Scientist: The target is a Clp ATPase C-terminal domain-containing protein.

Target sequence: MTLKLERIRQRFLHNHRAGLTFSPAVVEAIAARSTDSDSGARSIDHILAGTLMPELAAYVLDRMAANDPVEHLDVDLGTGGNFIYRSPSADESALAV

Starting minibinder: MSEEEKREYLVEFEREIAERVNRLIREAAKEIEDEEKYLKLAKQIIDAGINLIKLYIDFLENN

The structures and outcomes discussed here come from a computational model and remain unverified by experiment.

Scientist: What does Y56L/D58N do to the starting binder?

Colleague: Predicted binding is about the same, so neither replacement stays. Leu56 still rests against the target's Ala49 and Met53 but lacks tyrosine's hydrogen bond to the Ala49 backbone. Asn58 touches the target's Arg11 without a salt bridge. Small packing gains elsewhere may compensate.

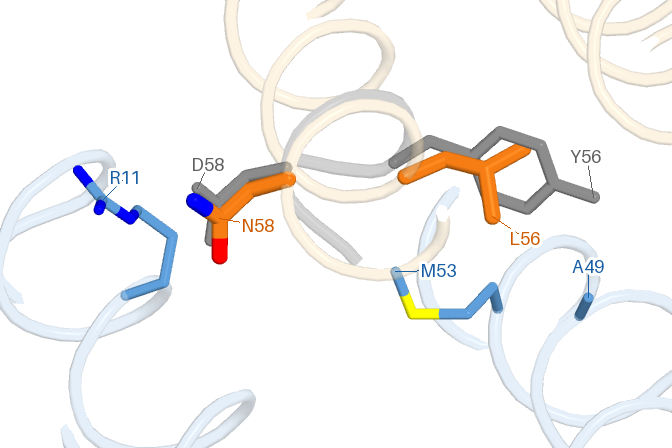
Y56L/D58N beside target Arg11, Ala49 and Met53, with old side chains gray, new ones orange and target residues blue. Here and below, any dashes link polar atoms that lie close in one sampled model; the description keeps to bonds found in a majority of the models.

Scientist: And K40E/N51G?

Colleague: This candidate is a better predicted binder and becomes the baseline. In the binder's second helix, Asn51 only grazes target Asn15 and His16, whereas Gly51 hydrogen-bonds to Asn15 through its backbone. Losing the side chain may allow a closer approach. Position 40 has no steady target contact either way, but its contribution can't be separated.

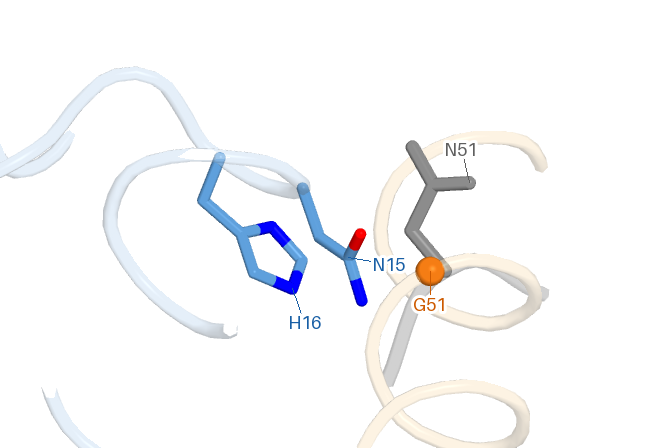
N51G near target Asn15 and His16.

Scientist: How does E5A/Y56F compare?

Colleague: It is an equally good predicted binder, near enough, and the baseline stands. Ala5 gives up a faint contact with target His46. Phe56 keeps the packing on target Ala49 and Met53 without the hydrogen bond, again suggesting that the hydroxyl is dispensable.

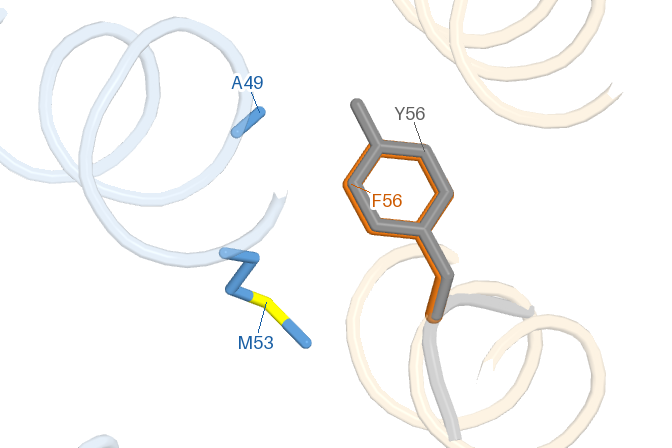
Y56F with target Ala49 and Met53.

Scientist: What about L60R?

Colleague: That gives a much poorer predicted binder. Leu60 only brushes target Ala49, and Arg60 finds no steady partner. The bond from the binder's Gly51 to target Asn15 also disappears, so the effect may be indirect; the local contacts don't explain its size.

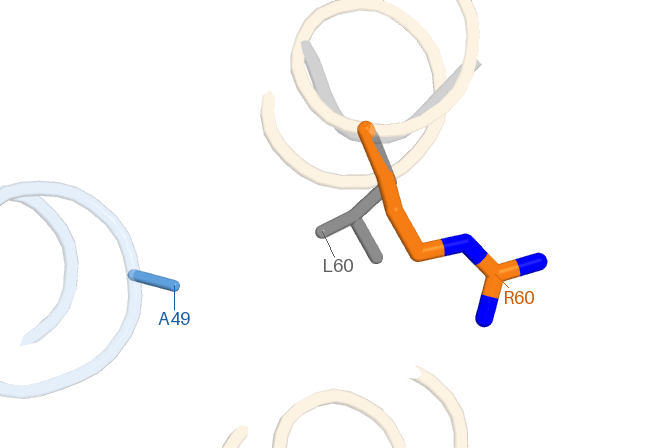
L60R near target Ala49.

Scientist: Where does F13L/G51H land?

Colleague: Far below the baseline as a predicted binder. In the first helix, Phe13 lies against target Pro54 and Ala57, while leucine reaches only Pro54. His51 barely meets target Asn15 and His16, and the backbone hydrogen bond is gone. Either replacement could be responsible.

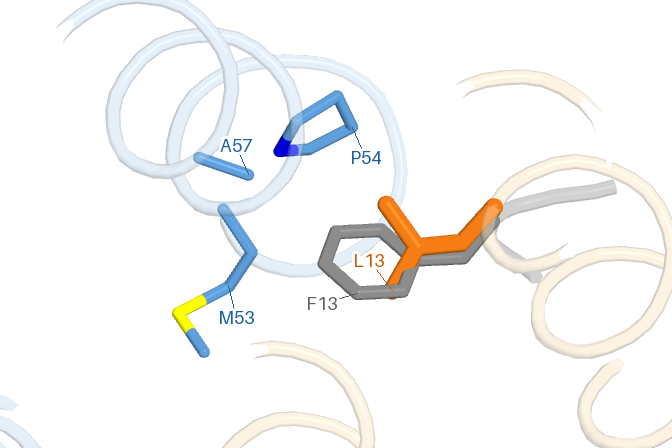
F13L with target Met53, Pro54 and Ala57.

Scientist: What happens with L52Q?

Colleague: It makes a better predicted binder and joins the baseline. Leu52 packs against target His16, Ala57, Val60 and Leu61. Glutamine retains His16 and Ala57 and adds a hydrogen bond to His16. At similar bulk, giving that histidine a polar partner seems worth more than the lost hydrophobic contact.

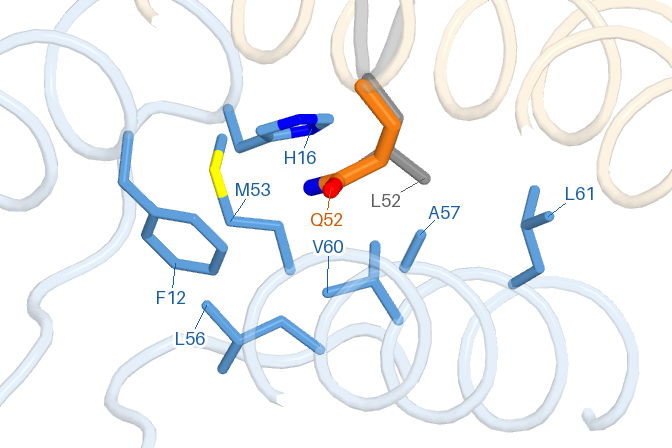
L52Q among target residues including His16, Ala57, Val60 and Leu61.

Scientist: And F13G/N63F?

Colleague: A far poorer predicted binder results. Gly13 leaves target Pro54 and Ala57 without their aromatic partner, and glycine may also loosen the helix. At the binder's tail, Phe63 cannot reproduce asparagine's hydrogen bond to target Lys4 and hardly touches it.

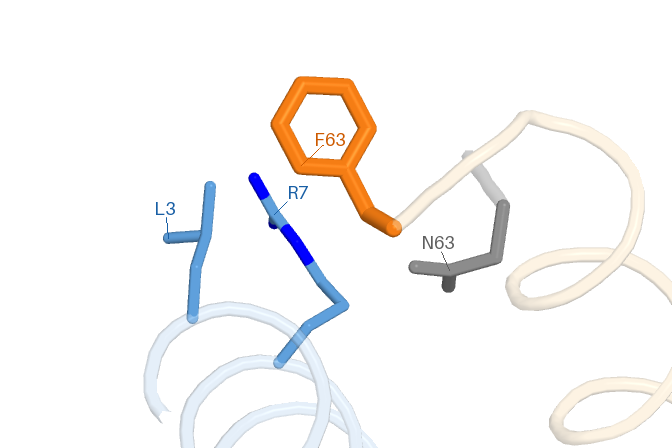
N63F near target Leu3 and Arg7, with the old binder laid onto the new pose.

Scientist: How does Q44R/D58E fare?

Colleague: It is a much poorer predicted binder. Arg44 keeps the contact with target Met64 and adds a hydrogen bond to target Asn67. However, the baseline's Asp58 forms salt bridges with target Arg7 and Arg11, and the longer glutamate keeps only Arg11. The binder's Gly51 loses its bond too, so the pair may shift the helix.

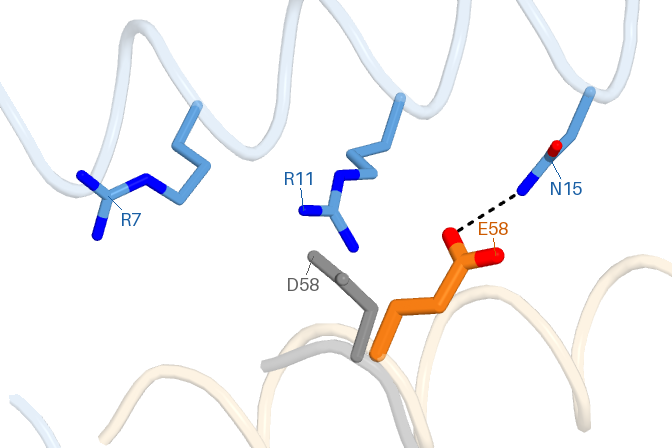
D58E with target Arg7, Arg11 and Asn15.

Scientist: What comes of D58S/F59V?

Colleague: The candidate is a poorer predicted binder. Neutral Ser58 touches target Arg11 but forms no salt bridges. Phe59 nestles among target Ile8, Asp45, Leu48, Ala49 and Met53, while the smaller valine misses Asp45 and Ala49. Both lost charge pairing and lost packing could matter.

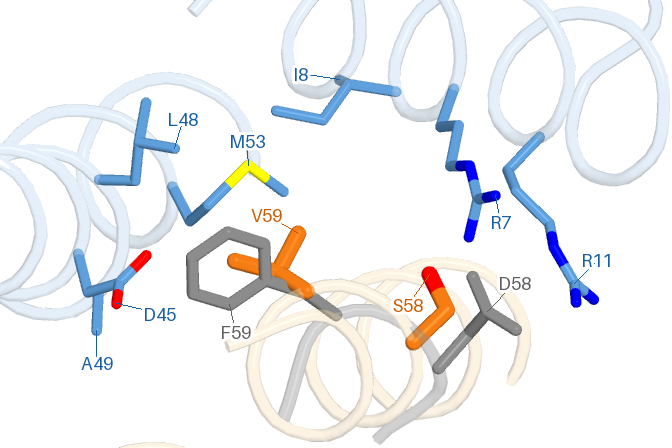
D58S/F59V with target residues including Arg7, Arg11, Asp45 and Ala49.

Scientist: And K54D/E61R?

Colleague: Together they make a better predicted binder, which becomes the baseline. Lys54 only skims target Asn15 and carries a positive charge near target Arg11. Aspartate forms a salt bridge with that arginine and a hydrogen bond with Asn15. This is the likelier source of the gain, since binder position 61 has no steady target contact before or after, though neither replacement is tested alone.

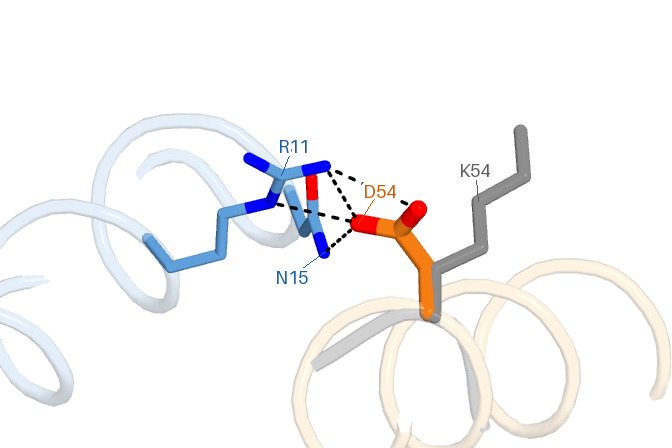
K54D beside target Arg11 and Asn15.

Scientist: What does Q52L/D54K do?

Colleague: Restoring those starting residues yields a poorer predicted binder. Leu52 regains target Val60 and Leu61 but loses the hydrogen bond to His16. Lys54 gives up the bonds to target Arg11 and Asn15. The binder's Gly51 and Asp58 also lose their links to target Asn15 and Arg7, respectively, suggesting these polar contacts support one another.

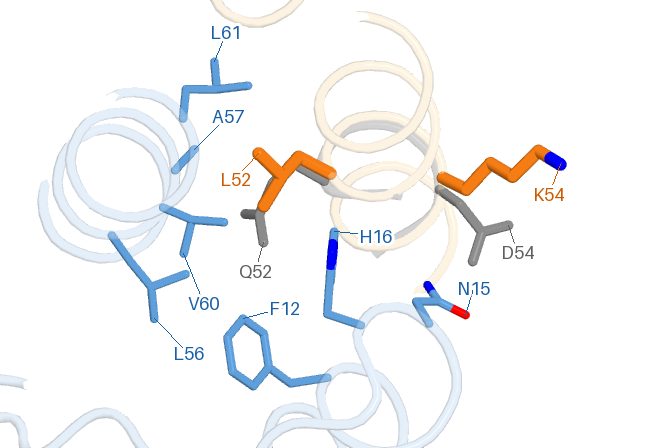
Q52L/D54K with target residues including Asn15, His16, Val60 and Leu61.

Scientist: How about G51F/F59G?

Colleague: As a predicted binder it is far poorer. Phe51 leans on target His16 but loses the backbone bond to Asn15. Gly59 vacates the whole pocket around target Ile8, Leu48 and Met53, and the binder's Asp54 loses its salt bridge. Bulk probably ends up where there is little room and leaves where it is needed.

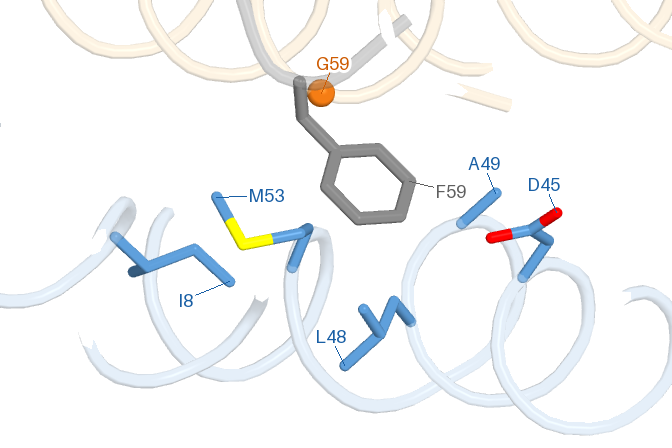
F59G with target Ile8, Asp45, Leu48, Ala49 and Met53.

Scientist: And Q52W/F59L?

Colleague: This is a much poorer predicted binder. Trp52 still hydrogen-bonds to target His16 and adds packing on target Phe12, Met53, Leu56 and Val60. Yet Leu59 misses target Asp45 and Ala49, and the binder's Ile17 and Val21 let go of target Leu61. The large ring may displace the first helix, although the leucine could share the blame.

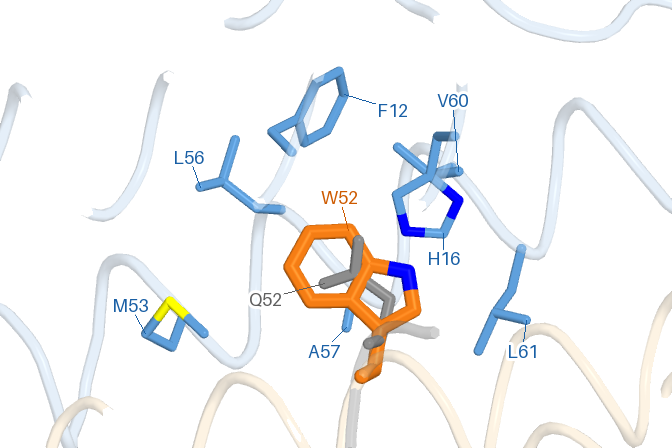
Q52W among target residues including Phe12, His16, Met53, Leu56 and Val60.

Scientist: What is the outcome for Y9D/D54K?

Colleague: A far poorer predicted binder. Tyr9 hydrogen-bonds to target His46 and covers His46, Ala49 and Gly50, whereas the short aspartate barely reaches Ala49. Lys54 again forfeits the bonds to target Arg11 and Asn15. The drop exceeds that of Q52L/D54K, hinting that the tyrosine matters in its own right.

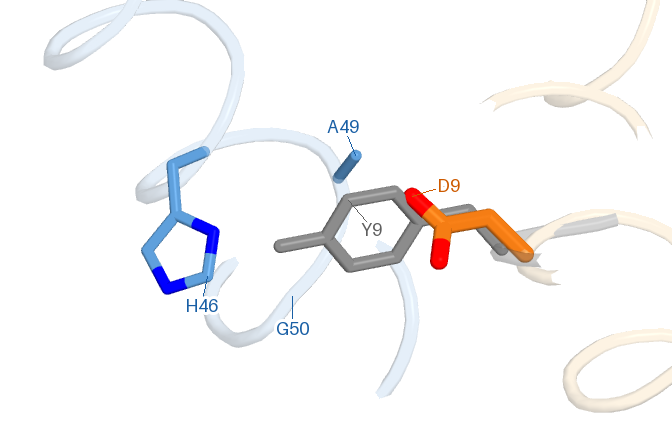
Y9D with target His46, Ala49 and Gly50.

Scientist: And F13V on its own?

Colleague: It makes a much poorer predicted binder. Valine scarcely touches target Pro54 and loses Ala57, while the binder's Ile17 moves from target Leu61 to Ala57. This isolates position 13 and agrees with the leucine and glycine candidates: the patch appears to need phenylalanine's reach and flat face.

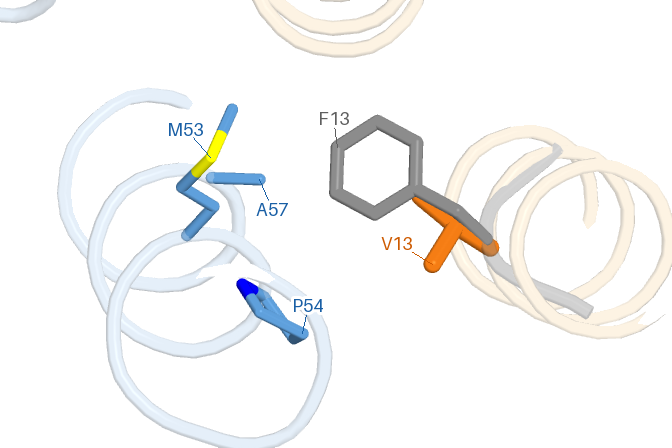
F13V with target Met53, Pro54 and Ala57.

Scientist: What about L55F?

Colleague: That candidate is a far poorer predicted binder. Leu55 fits against target Ile8, Arg11 and Met53. Phenylalanine trades Ile8 for target Phe12 and Asn15, while the binder's Gly51 loses its hydrogen bond and Gln52 its packing on target His16. The ring seems too bulky to leave its neighbours in place.

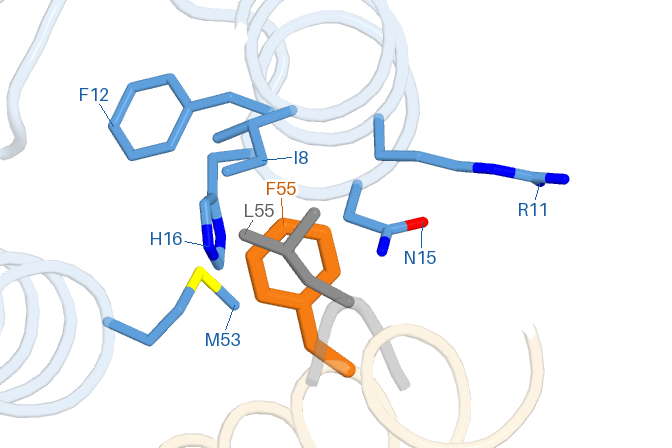
L55F with target Ile8, Arg11, Phe12, Asn15, His16 and Met53.

Scientist: And I45Y/F59V?

Colleague: The result is a much poorer predicted binder. Ile45 contacts target Met64 and Ala65, but tyrosine keeps only Met64, and the binder's Leu41 and Gln44 lose their grip on that patch. Val59 again falls short of target Asp45 and Ala49. The fall is steeper than with D58S/F59V, so the tyrosine probably adds to it.

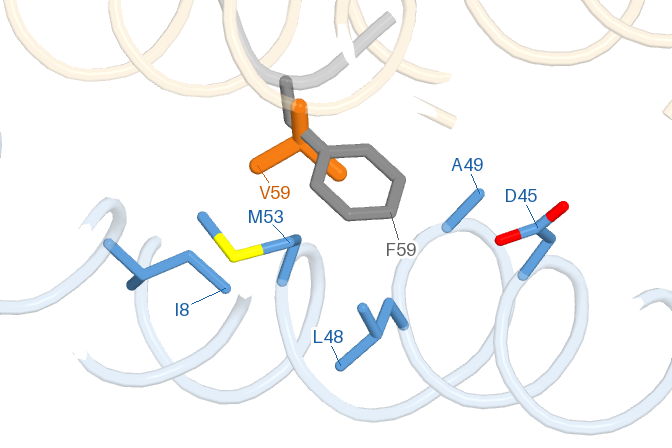
F59V with target Ile8, Asp45, Leu48, Ala49 and Met53.

Scientist: Which design comes out best overall?

Colleague: The baseline carrying K40E/N51G/L52Q/K54D/E61R. It is a far better predicted binder than the start, with a confidently modelled interface.

Final sequence: MSEEEKREYLVEFEREIAERVNRLIREAAKEIEDEEKYLELAKQIIDAGIGQIDLYIDFLRNN

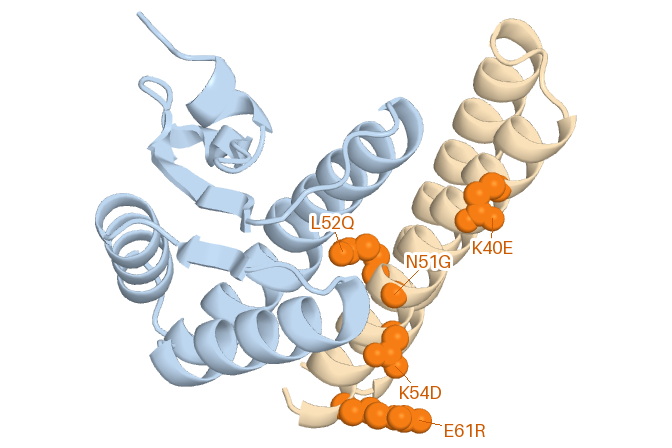
The final complex, with the target pale blue, the binder pale orange and side chains that differ from the start as orange spheres.

Scientist: So what does this target want from a binder?

Colleague: The predictions favor closely fitted hydrophobic packing beside a polar network. The binder's aromatic Tyr9, Phe13 and Phe59 cover target His46, Pro54 and the Ile8 pocket, respectively. Aliphatic Leu55 and Ile45 suit target Met53 and Met64, while the binder's Ile17, Val21 and Leu24 lie against target Leu61. Binder position 56 appears to accept tyrosine, phenylalanine or leucine.

On the polar side, they favor Gly51 for a backbone bond to target Asn15, Gln52 for target His16, and aspartates at 54 and 58 facing target Arg11 and Arg7, though the charge at 58 seems dispensable in the starting design.

The replacements to avoid, with many seen only in pairs, are smaller side chains at binder positions 9, 13 and 59, large rings at 45, 51, 52 and 55, lysine at 54 and arginine at 60. Extra contact at one position is no predicted benefit when it comes with neighbours losing theirs.